# Fitting an antibody to homogentisate 1,2-dioxygenase

The antibody Fv studied here covers a patch of β-strands and adjoining loops on homogentisate 1,2-dioxygenase from Alphaproteobacteria. This surface offers exposed backbone, histidines, small nonpolar groups and positively charged side chains. All structures and binding effects described here come from computation, and none has been observed experimentally.

Target sequence: MLLAALLLAQTAPCTAMDANLPAPLAGWTSSAPHPGLMLGHATTLDISGYAAMSRTDFTVTEAGMYGVALDQGGWIDVAPKGRASLTSVGHGHGPECSTIRKIVRFALKPGVYTLTLSKLTKAPRVMLIRDGG

Starting antibody: VH: QVQLVQSGAEVKKPGASVKVSCKGSGYTFTFGQIHWVRQAPGQRLEWIGEIIPAFGETKYNQKFKGRVTLTVDISASTAYMELSSLRSEDTAVYYCARSLNQPYLDIWGQGTLVTVSS VL: DVVMTQSPLSLPVTPGEPASISCRSSQSLLYSDGESDLNWYLQKPGQSPQLLIYGVSDRFSGVPDRFSGSGSGTDFTLKISRVEAEDVGVYYCMQDYSYPLTFGQGTKVEIK

This is the structural model for those sequences.
Amino acid sequence: MLLAALLLAQTAPCTAMDANLPAPLAGWTSSAPHPGLMLGHATTLDISGYAAMSRTDFTVTEAGMYGVALDQGGWIDVAPKGRASLTSVGHGHGPECSTIRKIVRFALKPGVYTLTLSKLTKAPRVMLIRDGG
Amino acid sequence: QVQLVQSGAEVKKPGASVKVSCKGSGYTFTFGQIHWVRQAPGQRLEWIGEIIPAFGETKYNQKFKGRVTLTVDISASTAYMELSSLRSEDTAVYYCARSLNQPYLDIWGQGTLVTVSS
Amino acid sequence: DVVMTQSPLSLPVTPGEPASISCRSSQSLLYSDGESDLNWYLQKPGQSPQLLIYGVSDRFSGVPDRFSGSGSGTDFTLKISRVEAEDVGVYYCMQDYSYPLTFGQGTKVEIK
Repeated sequence: MLLAALLLAQTAPCTAMDANLPAPLAGWTSSAPHPGLMLGHATTLDISGYAAMSRTDFTVTEAGMYGVALDQGGWIDVAPKGRASLTSVGHGHGPECSTIRKIVRFALKPGVYTLTLSKLTKAPRVMLIRDGG
Repeated sequence: QVQLVQSGAEVKKPGASVKVSCKGSGYTFTFGQIHWVRQAPGQRLEWIGEIIPAFGETKYNQKFKGRVTLTVDISASTAYMELSSLRSEDTAVYYCARSLNQPYLDIWGQGTLVTVSS
Repeated sequence: DVVMTQSPLSLPVTPGEPASISCRSSQSLLYSDGESDLNWYLQKPGQSPQLLIYGVSDRFSGVPDRFSGSGSGTDFTLKISRVEAEDVGVYYCMQDYSYPLTFGQGTKVEIK
């Protein structure tokens, strides 16, 4: 039906969220196989009730550019443990037709870092990624 | 004080190219990204594209389809926009603007008038 | 592309009176978390644009509290509770939801 084909062309650009993520983001759709933050694997972190925050530590073993993908508009801060938050080197939207709301990127050296997510509206789904890796 | 300072006005003929510079000062240039926005006389603001200086990563408005190139020189804290195959409708004021860590443009350059006339 | 439509396009005001500017998007700007990246800029005569409001309703640093933003989905409003002479210029809404980023036509506010 010609009329049905026209209606489909107008209505369906995002019918399957997260179906076609770029390869570096492929871990976003995996079940959270481990507690805590693991490079290339999405996880849902606990949210502090009335504080609307989540804090977790992670270890960087290789210097490079890292991204933090988040499923909501909350705030992403990364700090060397016990130190002030770093300024991000870039930010942007998640891919079209994905549940990734934003990705914020940082230049990191080897060491231990604290990820602080704030202004959250729900338990955050988050993934640490390495650019180029 | 954080600022973006652009190169001076340009007059070009149709078919030529123009390269506008945008020098950042008062902040670390590899933080955040630089956007380019133009405004033809009496017209709305129009987004051209953005570049993330730390990566050299670009995103373009497809309207300019292969005519625009965004680059950076990190050592000079300067972003560049080159627009080729100029037409009279490219006559506009061209702005650079910074997006540091939030999806908004917090610091704007003073603008560069590019006039394309035969 | 997301088309942003402002009304009115021209808004003559008397100093001390309120002003209201509407911005409508051709598609919903609503993220799954209920938020939108809808911003407002003011371009004063002979100047570059300056940020007023971000994220629909958050005032940028140094912006007077007479400016407020509201709205959701496709319909957004900028209000000035009492217009001052320094508020003249062209007001633009802008969406940062979908590429390419797009602006409204602008609303020229001037003293009558």

Residues are numbered sequentially along each chain, without a standard antibody scheme. Each design is compared with the working design, the best one up to that point.

## Heavy-chain F31→S and Q33→L, light-chain Y31→D

In CDR-H1, heavy-chain F31 rests against target T87 and V89, while Q33 hydrogen-bonds to the backbone and side chain of target H91. Light-chain Y31 lies against target R101. Replacing all three is predicted to impair binding severely, and the starting antibody stays. No reliable pose emerges, so the loss of aromatic packing and hydrogen bonds is only a plausible cause.

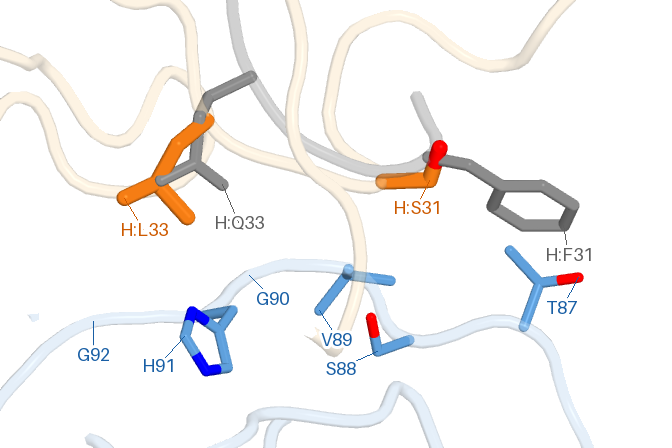
Heavy-chain F31→S and Q33→L are shown with old side chains in gray, new ones in orange and target residues T87 to G92 in blue. Each close-up shows one of several predicted models, with close polar atoms joined by dashes; some don't hold up in repeat predictions, and the text doesn't count them.

## Heavy-chain N101→Q

Heavy-chain N101, in CDR-H3, grazes target S88 and H91. Lengthening its side chain by one methylene is predicted to be tolerated, without benefit, and is not kept. Glutamine makes the same light contacts. Backbone hydrogen bonds appear from heavy-chain G32 to target S88 and from heavy-chain L100 to target H91, apparently adding little.

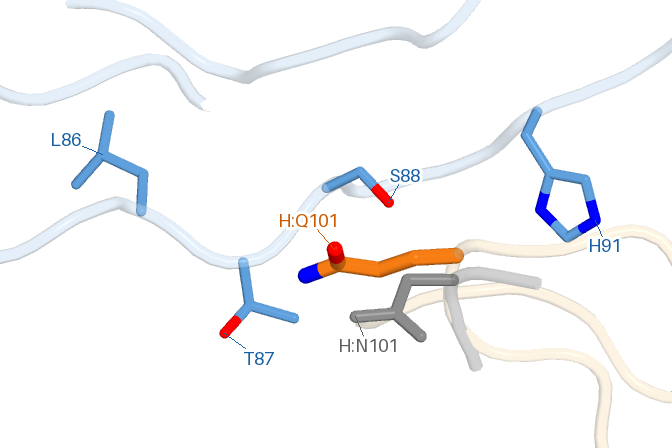
Heavy-chain N101→Q is shown beside target L86, T87, S88 and H91.

## Heavy-chain Q33→E and P103→G, light-chain P100→H

Heavy-chain Q33 bonds to target H91, which heavy-chain P103 only brushes; light-chain P100 has no stable target contact. This design ranks worse and is set aside. Its pose is uncertain. Glutamate lacks the amide's hydrogen-bond donor, and removing prolines may loosen the loops, but these effects cannot be separated.

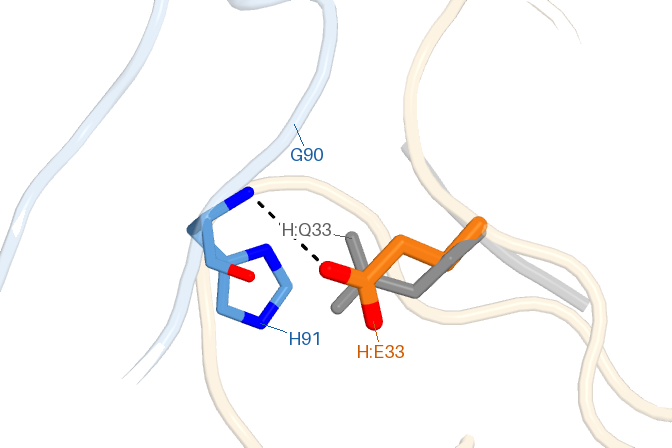
Heavy-chain Q33→E appears with target G90 and H91.

## Heavy-chain F31→I

Here a branched aliphatic side chain replaces the ring covering target T87 and V89. The replacement is predicted to be highly damaging, so F31 stays. The complex cannot be modelled with confidence, but hydrophobicity alone seems insufficient: the shape and reach of phenylalanine probably matter.

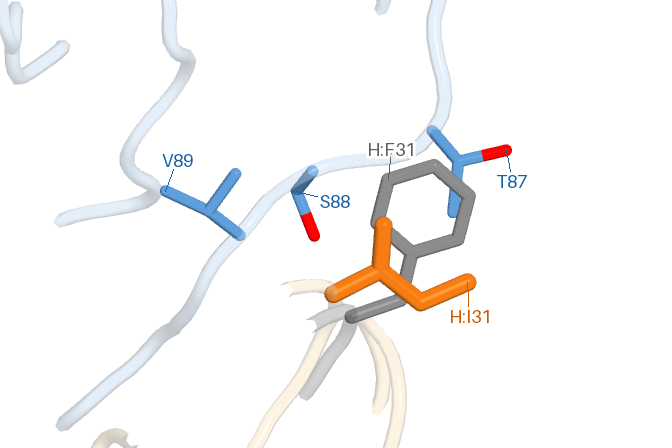
Heavy-chain F31→I is drawn with target T87, S88 and V89.

## Heavy-chain Q33→S

Serine puts a short hydroxyl side chain in place of the amide that bonds to target H91. The design ranks far worse and is dropped. No dependable pose is available, though serine may be too short to maintain those bonds.

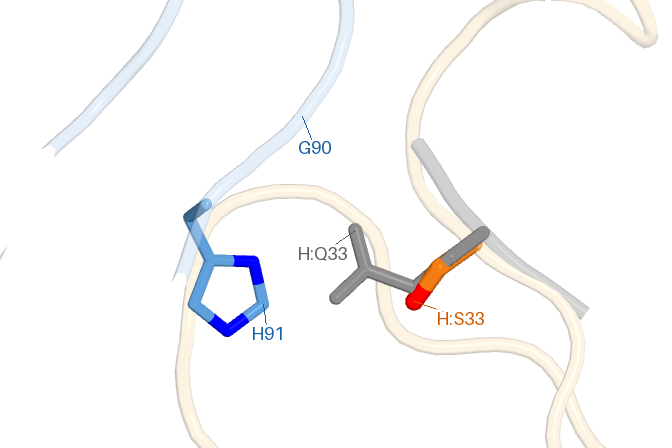
Heavy-chain Q33→S is shown near target G90 and H91.

## Heavy-chain G32→I

Heavy-chain G32 skims target S88, V89 and G90. Isoleucine here is predicted to impair binding greatly, and glycine is retained. The antibody's placement becomes uncertain; a bulky side chain may crowd the target or distort CDR-H1.

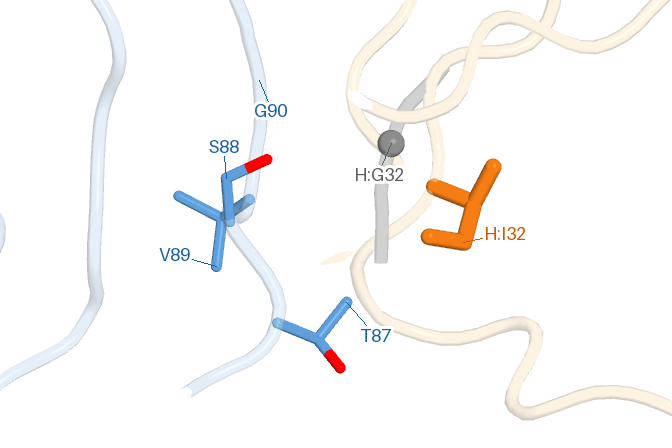
Heavy-chain G32→I appears alongside target T87 to G90.

## Heavy-chain F55→Y

In CDR-H2, heavy-chain F55 sits against target M65, V89, R105 and D131. Adding a hydroxyl leaves the ranking essentially unchanged, and the working design keeps phenylalanine. Tyrosine preserves the packing except at target V89, suggesting that either ring suits this site.

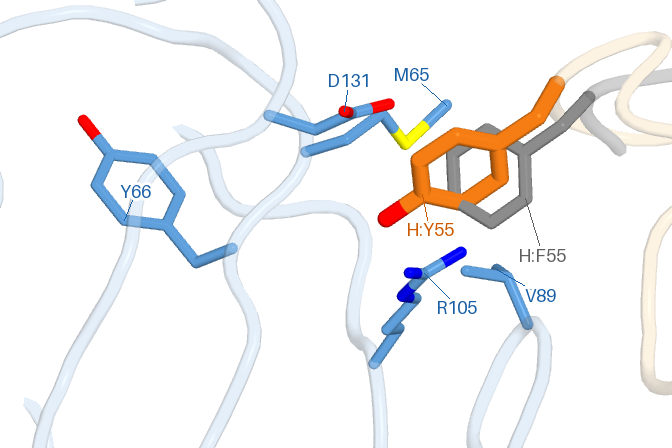
Heavy-chain F55→Y is shown among target M65, Y66, V89, R105 and D131.

## Heavy-chain Q33→N

This replacement shortens the side chain bonded to target H91 while keeping its amide. It is predicted to improve binding greatly and enters the working design. Asparagine still lies against H91 and bonds to its backbone. Heavy-chain G32 gains a backbone-to-backbone hydrogen bond with target S88, and heavy-chain L100 meets target T87. The shorter amide may let the loop settle closer while preserving bonding that serine cannot. The S88 bond is unlikely to explain everything, since it also accompanies N101→Q.

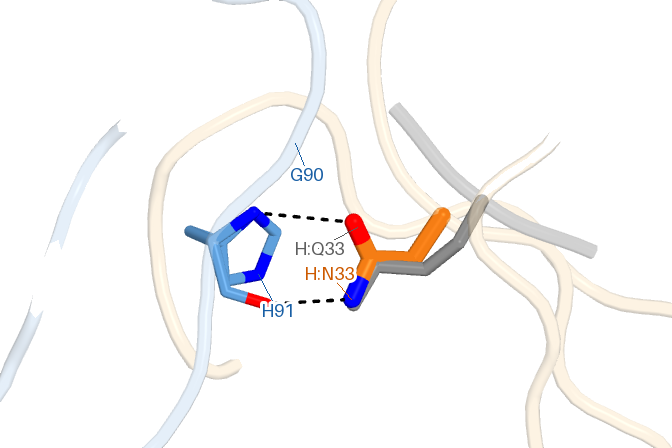
Heavy-chain Q33→N is drawn beside target G90 and H91.

## Heavy-chain I52→V, N101→Q and L105→F

Heavy-chain I52 lightly touches target V89, G90, H91 and R105. Heavy-chain N101 grazes target S88 and H91, and heavy-chain L105 makes no lasting contact. Together the replacements are predicted to be advantageous, and all three are carried forward.

Heavy-chain Q101 now nestles against target W75, I76 and V104, bonds to the I76 backbone, and uses its own backbone to bond to H91. Heavy-chain Q102 engages target K102, and heavy-chain P103 meets H91, although some contacts elsewhere lapse, including that of heavy-chain F55 with target D131. Heavy-chain V52 remains peripheral and F105 still lacks a steady contact. Glutamine's reach is an attractive explanation, but N101→Q alone brings no gain in the starting antibody, so any benefit from it probably depends on N33 or the accompanying replacements.

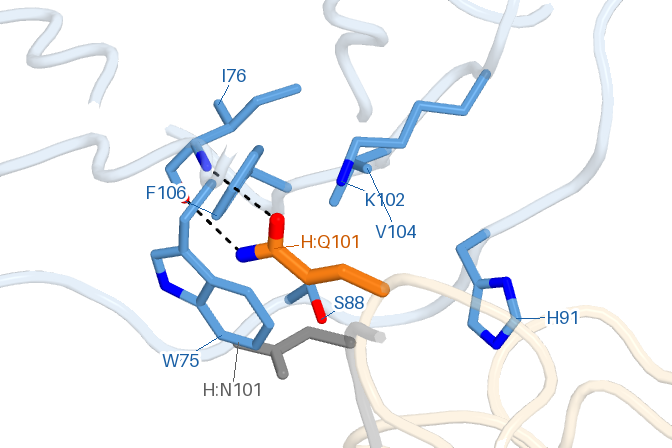
Heavy-chain N101→Q is shown with target residues including W75, I76, H91, K102 and V104.

## Heavy-chain F31→W and Y104→R, light-chain D96→L

Heavy-chain F31 covers target T87 and V89, heavy-chain Y104 brushes target W75, and the backbone of light-chain D96 bonds to target H93. The combination ranks worse and is discarded. Tryptophan retains T87 but loses V89, while the other two positions keep their contacts. A poorer ring fit may contribute, as may the added net positive charge facing a basic surface.

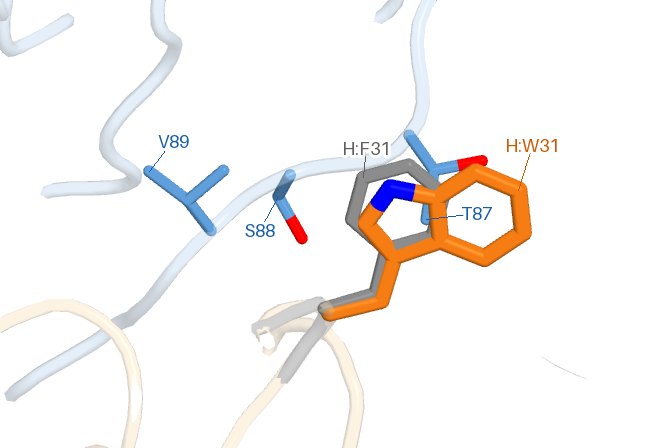
Heavy-chain F31→W appears with target T87, S88 and V89.

## Heavy-chain T30→F, G32→L and N33→L

Along CDR-H1, T30 grazes target S88 and V89, G32 pairs with the S88 backbone, and N33 bonds to target H91. Making all three hydrophobic is predicted to be severely damaging, so the working design stands. Heavy-chain F30 and L33 pack against the target, but positions 32 and 33 lose their hydrogen bonds, and CDR-H3 bonding is rearranged. The new packing apparently cannot substitute for the polar network.

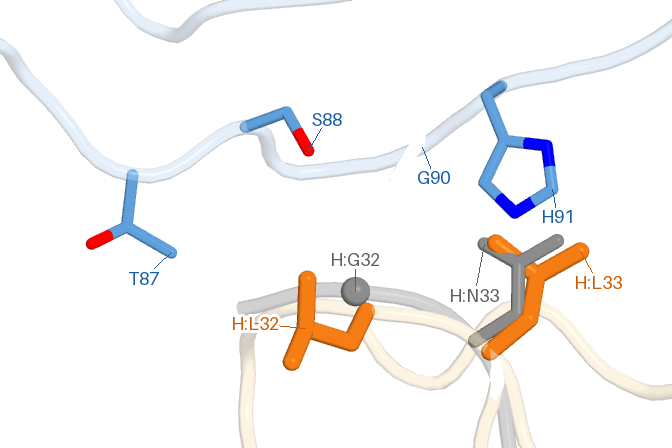
Heavy-chain G32→L and N33→L are drawn with target T87, S88, G90 and H91.

## Heavy-chain L100→E and Q101→N, light-chain Y31→D

The backbone of heavy-chain L100 bonds to target S88, heavy-chain Q101 reaches target W75, I76 and V104, and light-chain Y31 lies against target R101. These replacements are predicted to impair binding and are not adopted. Heavy-chain E100 keeps its backbone bond and light-chain D31 forms a salt bridge with R101, but heavy-chain N101 withdraws to the target S88 backbone. Losing glutamine's contacts may outweigh the new charge pair, although no replacement is tested alone here.

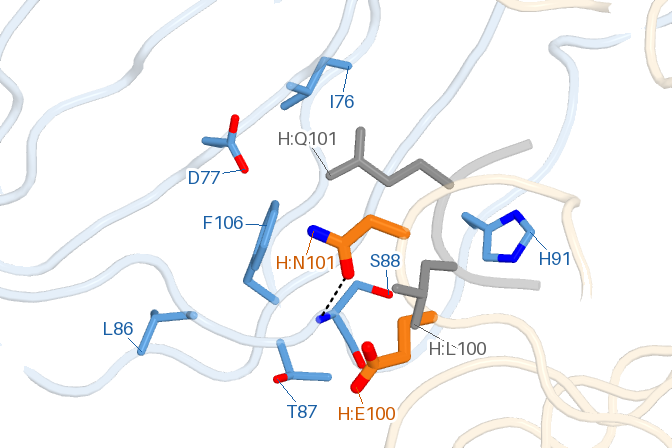
Heavy-chain L100→E and Q101→N are shown with target residues including I76, T87, S88 and H91.

## Heavy-chain T30→S, light-chain D96→N and Y97→V

Heavy-chain T30 skims target S88 and V89. In CDR-L3, D96 bonds through its backbone to target H93, which light-chain Y97 now only brushes. The design ranks far worse and is rejected. Both new light-chain residues make backbone bonds to H93, while heavy-chain Q102 and P103 lose packing with target K102 and H91, respectively. These modest changes do not readily explain so large a decline.

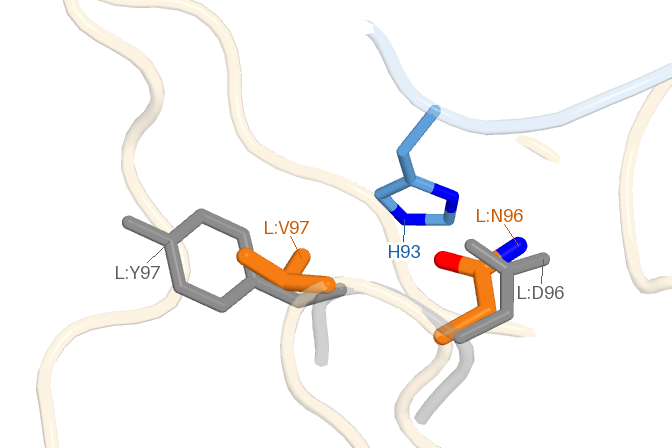
Light-chain D96→N and Y97→V appear beside target H93.

## Heavy-chain E57→I

Heavy-chain E57, in CDR-H2, forms a salt bridge with target R105. Isoleucine is predicted to be damaging, and glutamate stays. The new side chain finds no stable partner, and although heavy-chain S99 gains packing with target H91, the lost charge pair probably costs more.

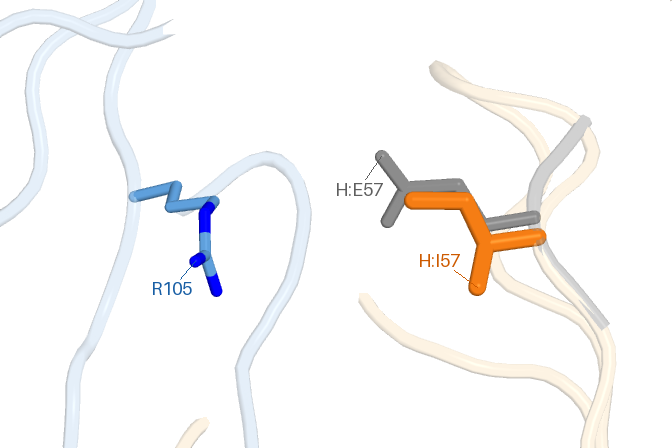
Heavy-chain E57→I is shown with target R105.

## What this target wants from a binder

The best design carries heavy-chain Q33→N, I52→V, N101→Q and L105→F. It ranks far better than the start, and its interface is predicted with confidence.

Final antibody: VH: QVQLVQSGAEVKKPGASVKVSCKGSGYTFTFGNIHWVRQAPGQRLEWIGEIVPAFGETKYNQKFKGRVTLTVDISASTAYMELSSLRSEDTAVYYCARSLQQPYFDIWGQGTLVTVSS VL: DVVMTQSPLSLPVTPGEPASISCRSSQSLLYSDGESDLNWYLQKPGQSPQLLIYGVSDRFSGVPDRFSGSGSGTDFTLKISRVEAEDVGVYYCMQDYSYPLTFGQGTKVEIK

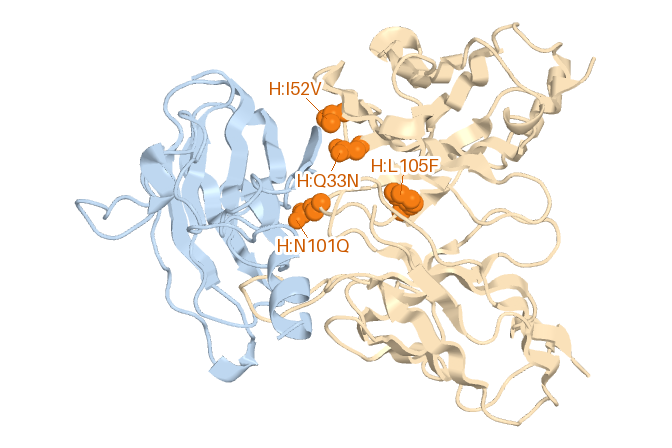
The whole final complex shows the target in pale blue, the antibody in pale orange and side chains that differ from the start as orange spheres.

The predictions favor a close fit to target T87 through H91, with phenylalanine at heavy-chain 31, glycine at 32 and the short amide of asparagine at 33. In that setting, and together with heavy-chain V52 and F105, they favor glutamine at heavy-chain 101, reaching target W75, I76 and V104.

Around target R105, they favor an acidic side chain at heavy-chain 57 and accept phenylalanine or tyrosine at 55. Light-chain D33 and D37 pair with target R101 in the model, though neither is varied, and CDR-L3 contacts target H93.

The predictions argue against isoleucine at heavy-chain 31, bulk at 32, loss of the amide at 33 and removal of the R105 salt bridge. Replacing light-chain Y31, D96 or Y97 also warrants caution, although that evidence comes only from combined replacements.